# Reading a minibinder interface on inosine-5'-monophosphate dehydrogenase

Our starting design is a 70-residue minibinder with three helices, set against a largely helical surface of inosine-5'-monophosphate dehydrogenase, or possibly one domain of that enzyme.

Target sequence: MLVSEVLDLKGRRVVTIDPEATVEQAAARLVQNDVGSLPVVDAEGKLVGVLSERDVLRLAHHRGEGFGRLLVSDVMTCNPSTCRVDDSVDEVMGLMSERRIAKVPVLEAGSLVGVISVGDVVKLMYDKVSSENRHLMSYIHGDL

Starting sequence: SSEKENIIRFFALYLMRQNPNMSKEEAIEKAKKMYEAFYGEFYDEVEELLEKRGLPEDSPIYKLAKMALQ

Co-folded model of the target and the binder:
Amino acid sequence: MLVSEVLDLKGRRVVTIDPEATVEQAAARLVQNDVGSLPVVDAEGKLVGVLSERDVLRLAHHRGEGFGRLLVSDVMTCNPSTCRVDDSVDEVMGLMSERRIAKVPVLEAGSLVGVISVGDVVKLMYDKVSSENRHLMSYIHGDL
Amino acid sequence: SSEKENIIRFFALYLMRQNPNMSKEEAIEKAKKMYEAFYGEFYDEVEELLEKRGLPEDSPIYKLAKMALQ
């Protein structure tokens, strides 16, 4: 399965935020656009980070009042690892596991075209992968 | 929960496909570690946030938390 296929199933809408926005503004943008993550793009169009709903909610849970006034640049994942539309999902899952990252911006010919996450893979691919590998799923099921 | 178990099964299946010689026991152990690395206690923390902070229902954080639990 290719990254492009995951993007086609989840939608290719790209919603970004600038690094000088506040975390409260980031939270509003995530909700307003029904997206789980925001690539952070500077005034020159350069991808400089990524911020997710998970990042925001963990800040809210752990920091308390005033966290919403922090800047996106203060809390974002800087210089994120990226992948390409023609990469396999297996390669991207390997990257996410190896580097302990949950969100990977997707590039096509150097241009930002989306974001892929562990959650996207699990949600969109679970039934497909488990049906293709029923014997392994049965073998694993009983030991959890 | 069955969702946690399904995610762990998915991770174990992924690992065994990538590593044909990996035992089931090793794949499950590593899959549980992958689950902890990606999910940890996140869903419990979100539920606590909603229960304990008295967030206004029209606030971006409240709406985001509800969206994350869906």
């Amino acid at each position: 399965m290719l990254v492009s296929e995951v993007l086609d199933l989840k939608g290719r809408r790209v919603v970004t935020i600038d690094p000088e926005a506040t975390v409260e503004q980031a939270a509003a943008r995530l909700v307003q656009n029904d997206v789980g993550s925001l690539p952070v793009v500077d005034a020159e169009g350069k991808l400089v980070g990524v911020l997710s709903e998970r990042d925001v909610l963990r800040l809210a849970h752990h920091r308390g009042e005033g966290f919403g006034r922090l800047l996106v640049s203060d809390v974002m994942t800087c210089n994120p690892s990226t992948c390409r539309v023609d990469d396999s999902v297996d390669e991207v899952m390997g990257l996410m596991s190896e580097r302990r990252i949950a969100k990977v911006p997707v590039l096509e010919a150097g241009s930002l075209v989306g974001v892929i996450s562990v959650g996207d893979v699990v949600k969109l691919m679970y039934d497909k992968v488990s049906s293709e590998n029923r014997h392994l799923m049965s073998y694993i099921h009983g030991d959890l | 929960s069955s969702e946690k178990e399904n995610i762990i099964r998915f991770f174990a299946l992924y690992l065994m496909r990538q590593n044909p010689n990996m035992s089931k026991e090793e794949a499950i152990e590593k899959a549980k570690k992958m689950y902890e690395a990606f999910y940890g206690e996140f869903y419990d923390e979100v539920e606590e946030l909603l229960e304990k902070r008295g967030l206004p229902e029209d606030s971006p954080i409240y709406k985001l938390a509800k969206m994350a639990l869906q």

Binder helix 1 lies along the target's Met93, Val118, Val122 and the stretch around Leu136. Helix 2 runs from the target's Ile140 across to Arg54, Arg58 and His61, and helix 3 meets the region around Val31 and Leu57.

All structures and outcomes here are computed rather than measured, so read every effect on binding as a prediction. Each candidate is built on the best design so far, the reference, and compared with it.

## 1. E5I, F38Y, Y39F and I61L

With E5I, F38Y, Y39F and I61L, the first candidate ranks lower than the start. Binder Phe38 packs against the target's Met96, Ile101, Ala102 and Val118. Tyrosine there leans toward Arg100 and hydrogen-bonds to the Ala102 backbone instead. Binder positions 11 and 39 also let go of target Val118. Ile5 and Leu61 add a little packing, perhaps too little to repay the lost nonpolar contact. We keep the starting design.

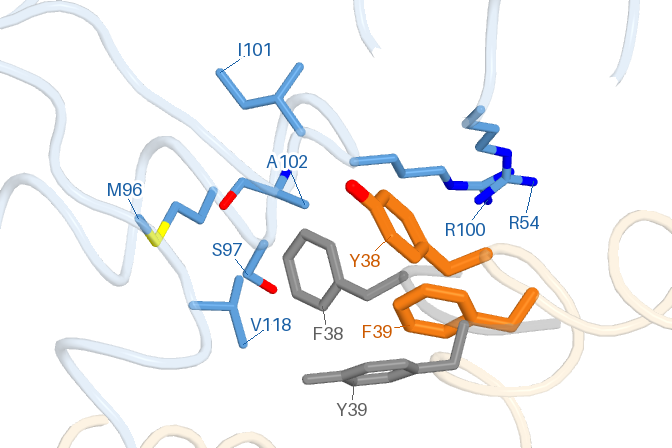
F38Y and Y39F near target Met96, Arg100, Ala102 and Val118, with old side chains gray, new ones orange and target residues blue. Dashes in these pictures mark polar contacts in a single prediction; the description keeps to bonds found in a majority of the models.

## 2. R9L and F10L

The pair R9L and F10L scores above the reference, and the pose shifts. Binder Arg9 gives up a hydrogen bond to target His141, while its replacement packs against Val122, Leu136, Met137 and Ile140. Binder Leu10 keeps the target's Val121 and Val122, trading Tyr126 and Val129 for Met93, Met96 and Val118. Compact nonpolar side chains seem to seat helix 1 better on this greasy surface. Both edits carry forward.

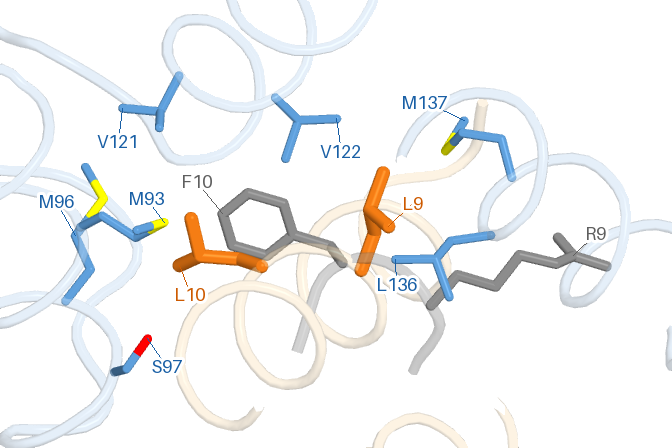
R9L and F10L among target Met93, Met96, Val122 and Leu136, with the old binder superimposed on the new pose.

## 3. F38D and A65L

Together, F38D and A65L are computed to be strongly unfavorable. In the reference, the binder's Phe38 ring now rests against target Arg54 and Arg100. Aspartate keeps the backbone hydrogen bond to Arg54 but loses the packing there, and forms no salt bridge with either arginine. Binder Leu65 gains contact with target Leu57. Losing the ring is a plausible cost, though we cannot separate the edits.

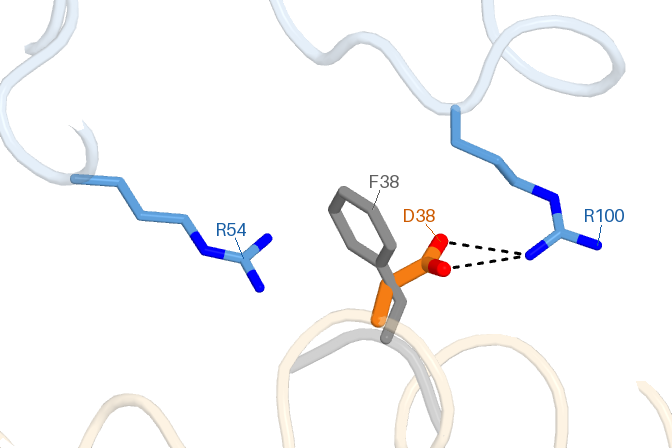
F38D beside target Arg54 and Arg100.

## 4. E5P, N6W, F42Q and A68K

This candidate combines E5P, N6W, F42Q and A68K, and it ranks far lower. No reliable pose emerges, so we can only reason from the reference. There, binder Phe42 covers the target's Arg54, Leu57 and Arg58, which a polar glutamine may do poorly. Proline could also disturb helix 1, and tryptophan could crowd target Val122.

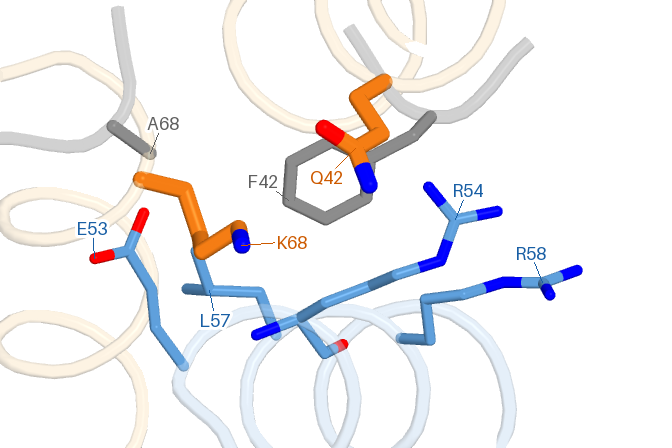
F42Q and A68K near target Glu53, Arg54, Leu57 and Arg58, with the candidate overlaid on the reference pose.

## 5. L13M, R17M, K24P and A68V

The set L13M, R17M, K24P and A68V is predicted to be helpful. Binder position 13 moves from the target's Met125, Asn133 and Leu136 toward Val122. Met17 replaces a salt bridge to target Asp90 with packing on Asp90 and Met93. Pro24 keeps only target Leu136, while Val68 reaches Glu53 and Leu57, which alanine hardly touches. Better nonpolar fit may explain the gain, but no single edit can claim it. All four enter the reference.

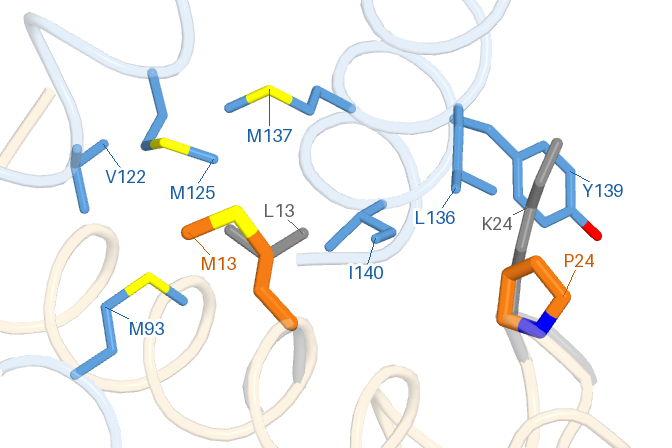
L13M and K24P with target Met93, Val122, Met125 and Leu136.

## 6. E45I

On its own, E45I scores far below the reference. Binder Glu45 forms a salt bridge with target Arg58 and packs against His61. Isoleucine retains the histidine contact but has no charge to offer the arginine. Nearby, binder Val46 loses target Leu57 and Leu64 loses Ala27. The salt bridge probably helps hold this end of the interface in place.

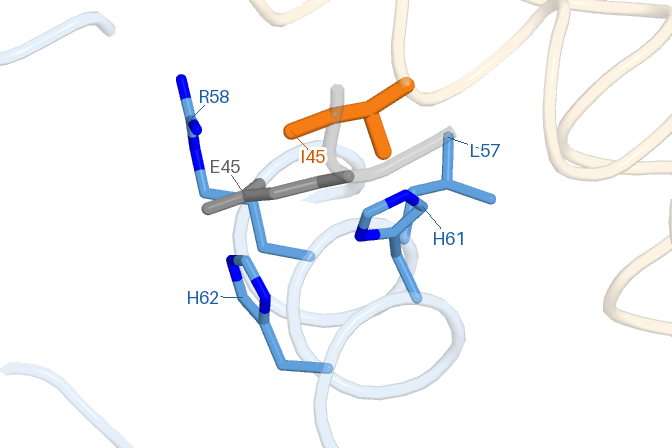
E45I beside target Arg58, His61 and His62, with the old binder superimposed on the new pose.

## 7. E3V, I28Y, F42E and L49F

Next come E3V, I28Y, F42E and L49F, a combination predicted to be very harmful. The model cannot place this binder with confidence. The edits remove the binder's Phe42 ring and add bulk where Ile28 meets target Ile140 and Leu49 meets Ala60 and His61. Glutamate at 42 might look suited to the target's arginines, but this candidate lends that idea no support.

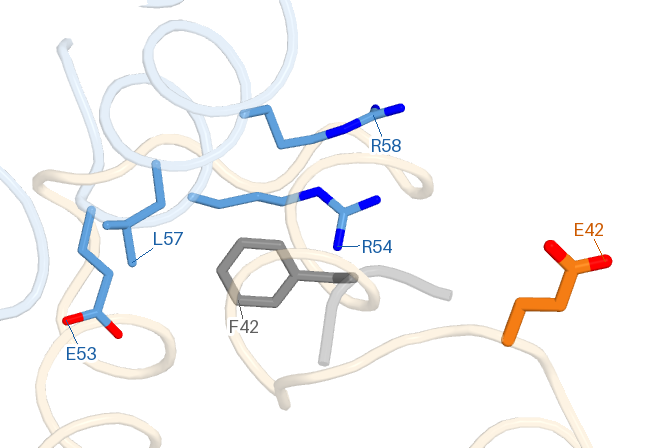
F42E near target Arg54, Leu57 and Arg58, with the candidate overlaid on the reference pose.

## 8. F11Y

F11Y adds just a hydroxyl group, and the candidate ranks higher. Both rings pack against target Ser97 and Arg100, and no new hydrogen bond appears. Binder Leu10 trades target Val122 for Ser97, and Met13 picks up Leu136. Tyrosine may suit this polar edge, although the contacts do not clearly explain the gain. Tyr11 joins the reference.

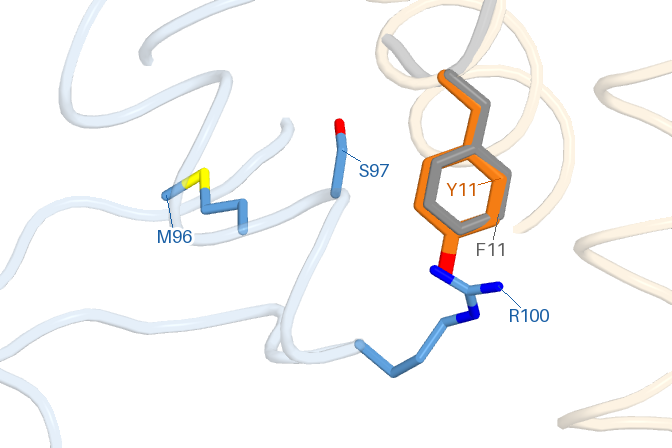
F11Y next to target Met96, Ser97 and Arg100.

## 9. L64N

The single edit L64N is computed to be highly unfavorable. Binder Leu64 sits in a mostly nonpolar pocket formed by the target's Ala27, Leu30, Val31, Glu53, Val56 and Leu57. With asparagine, no dependable pose remains. The sizes are similar, but burying an amide costs it its hydrogen bonds to water, so we infer that this leucine is a hydrophobic anchor.

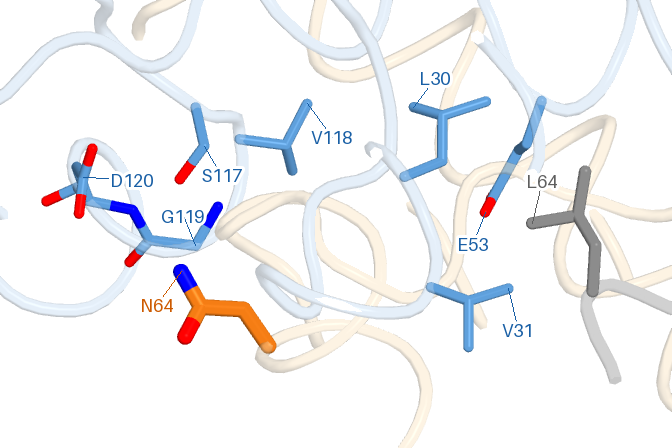
L64N near target Leu30, Val31 and Glu53, with the candidate overlaid on the reference pose.

## 10. Y11F and P24T

Pairing Y11F with P24T gives a candidate that scores below the reference. Binder Phe11 still touches target Ser97 and Arg100, while Thr24 loses proline's contact with target His135 and finds no stable replacement. The result agrees with the earlier preference for tyrosine, though threonine may contribute. Tyr11 and Pro24 stay.

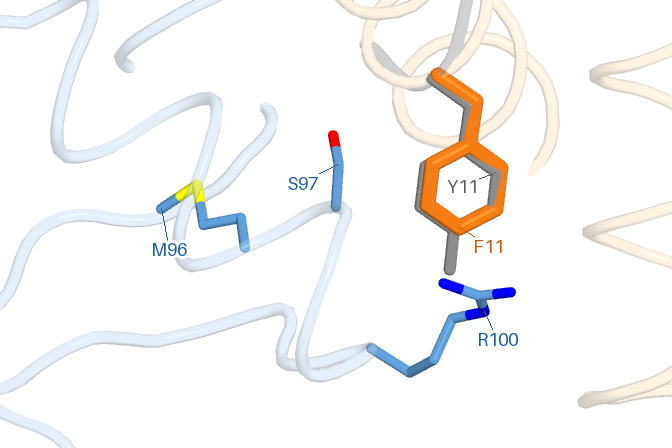
Y11F next to target Met96, Ser97 and Arg100.

## 11. I8L, M17S, P60A and L64Q

With I8L, M17S, P60A and L64Q, the design ranks much lower. It adopts a different pose, in which binder positions 8, 60 and 64 have no lasting contact with the target. Binder Ser17 leaves target Asp90 and Met93 and merely grazes Val129. Another amide in place of the Leu64 anchor is a likely contributor, perhaps compounded by losing Pro60 from target Ala27 and Ala28.

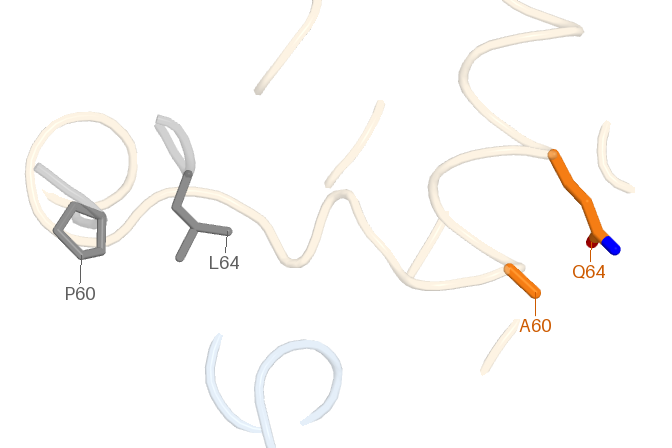
L64Q and P60A, with the old binder superimposed on the new pose and no target residue near enough to draw.

## 12. A12L, M13D, E45Q and L64K

A12L, M13D, E45Q and L64K are jointly predicted to be very harmful. Binder Lys64 gains a salt bridge with target Glu53 and a hydrogen bond to the Val35 backbone, but gives up Ala27 and Val56. Binder Gln45 loses its links to target Arg58 and His62. On helix 1, Leu12 loses target Leu136, and Asp13 loses Val122, Leu136 and Met137. The new polar bonds apparently cannot offset so much disruption.

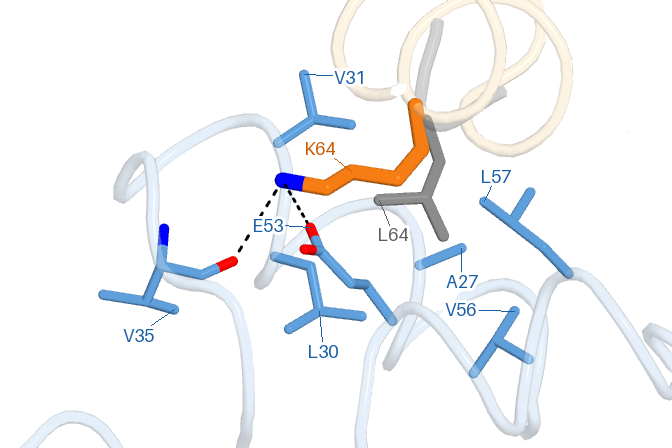
L64K among target Ala27, Val31, Val35, Glu53 and Val56.

## 13. I28M and A65W

The candidate carrying I28M and A65W scores far below the reference. Binder Met28 touches the target's Leu136, Tyr139 and Ile140, just as isoleucine does, and Trp65, like alanine, only brushes target Leu57. The contacts do not explain this drop. A large tryptophan might strain the binder's own packing, but that is conjecture.

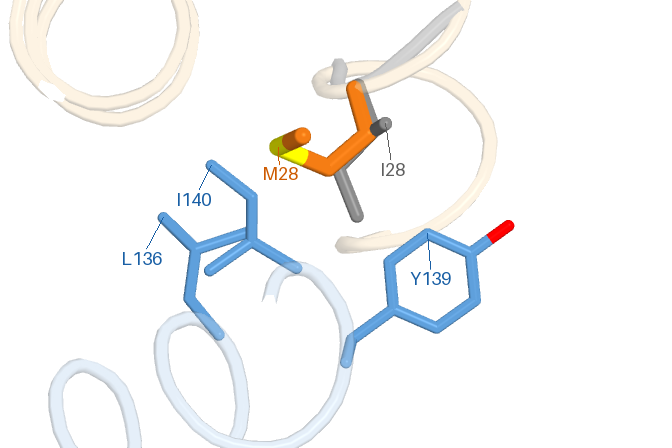
I28M against target Leu136, Tyr139 and Ile140.

## 14. F42Y, L49I, L64Y and M67I

Taken together, F42Y, L49I, L64Y and M67I are computed to be strongly unfavorable. We get no trustworthy pose. Tyrosine may be too large for the pocket that holds binder Leu64, and the edits at 42 and 49 also alter packing around target Leu57 and His61. We cannot tell whether tyrosine alone would be tolerated at 42.

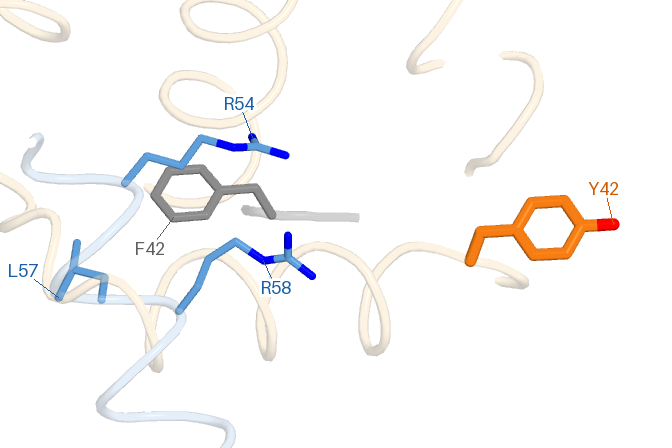
F42Y near target Arg54, Leu57 and Arg58, with the candidate overlaid on the reference pose.

## 15. L10M, M13Y, F42D and P60F

Here the edits are L10M, M13Y, F42D and P60F, and the candidate ranks far lower. Its placement is uncertain. Binder Leu10 and Met13 share the nonpolar surface around target Met93, where a rigid tyrosine might fit poorly. Aspartate also removes the Phe42 ring, and phenylalanine at 60 adds bulk against target Ala27 and Ala28. Any of these could matter.

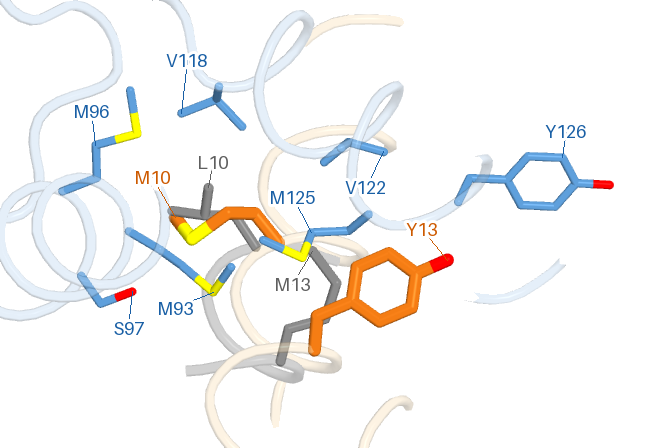
L10M and M13Y among target Met93, Met96, Val118, Val122 and Met125.

## 16. I28Y

By itself, I28Y is predicted to be harmless, ranking about level with the reference. Binder Ile28 packs against target Leu136, Tyr139 and Ile140, whereas tyrosine makes no persistent contact. That packing therefore seems dispensable, which suggests that the other edits drove the drop in candidate 7. With nothing gained, Ile28 stays.

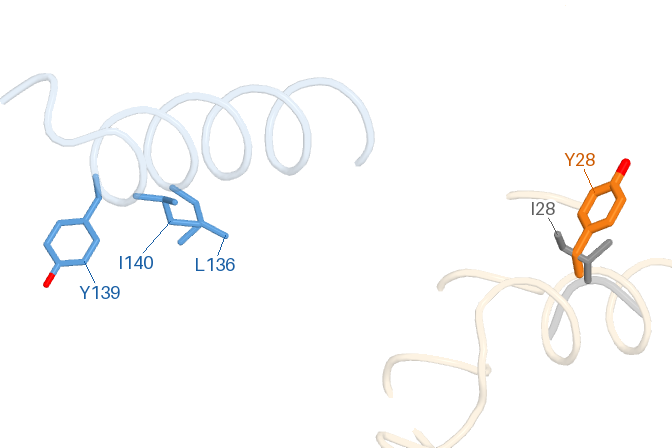
I28Y near target Leu136, Tyr139 and Ile140.

## 17. N6D and M67R

N6D with M67R scores about the same as the reference. Binder Asp6 keeps asparagine's contacts with target Gly119 and Val122. Where Met67 only skims the target, Arg67 forms salt bridges with Asp34 and Glu53 and hydrogen bonds to the Leu30 and Val35 backbones. Binder Glu3 also pairs with target Lys103, but Leu64 loses Glu53 and Val56. The gains and losses may cancel, and neither edit is kept.

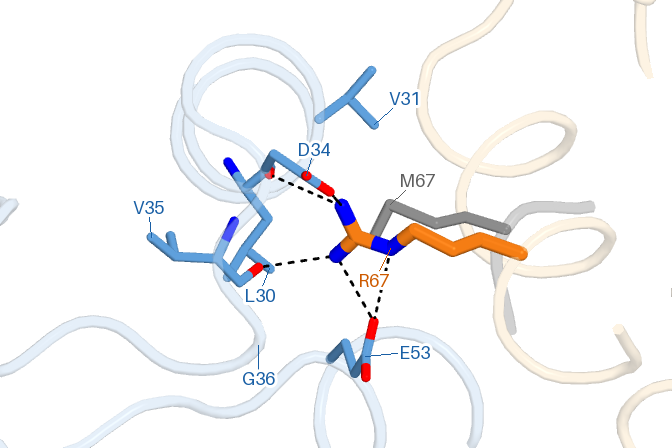
M67R beside target Leu30, Asp34, Val35 and Glu53.

## What the predictions favor

The best design overall is candidate 8, which carries R9L, F10L, F11Y, L13M, R17M, K24P and A68V. It ranks far higher than the start, and its interface is modeled with confidence.

Final sequence: SSEKENIILLYAMYLMMQNPNMSPEEAIEKAKKMYEAFYGEFYDEVEELLEKRGLPEDSPIYKLAKMVLQ

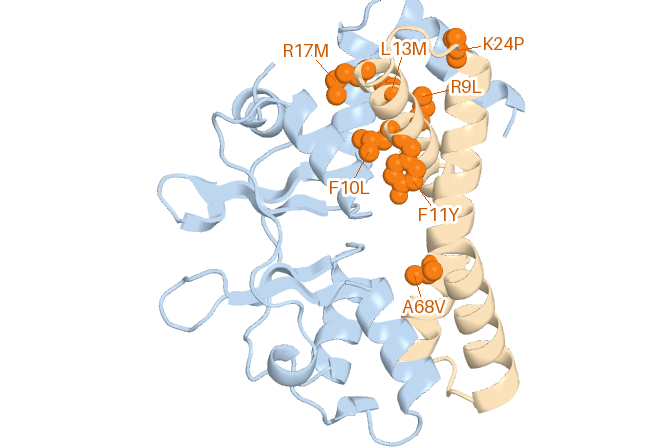
The whole final complex, with the target pale blue, the binder pale orange and side chains that differ from the start as orange spheres.

Along helix 1, the predictions favor aliphatic side chains against the target's Met93, Val118, Val122 and Leu136: leucines at binder positions 9 and 10, and methionines at 13 and 17, although these were tested only in groups. At the polar edge by target Ser97 and Arg100, they prefer tyrosine to phenylalanine at binder position 11.

The clearest requirements are the binder's Glu45, paired with target Arg58, and Leu64, filling the pocket between target Val31 and Leu57. The binder's Phe38 and Phe42, lying against the target's arginines, also look worth keeping, though neither was changed alone. Positions 6, 28 and 67 tolerate some substitution.

The predictions argue against removing the charge at 45, putting polar or bulky residues at 64, or replacing the helix 2 phenylalanines with acids. Added salt bridges bring no predicted gain here when they come with lost nonpolar packing.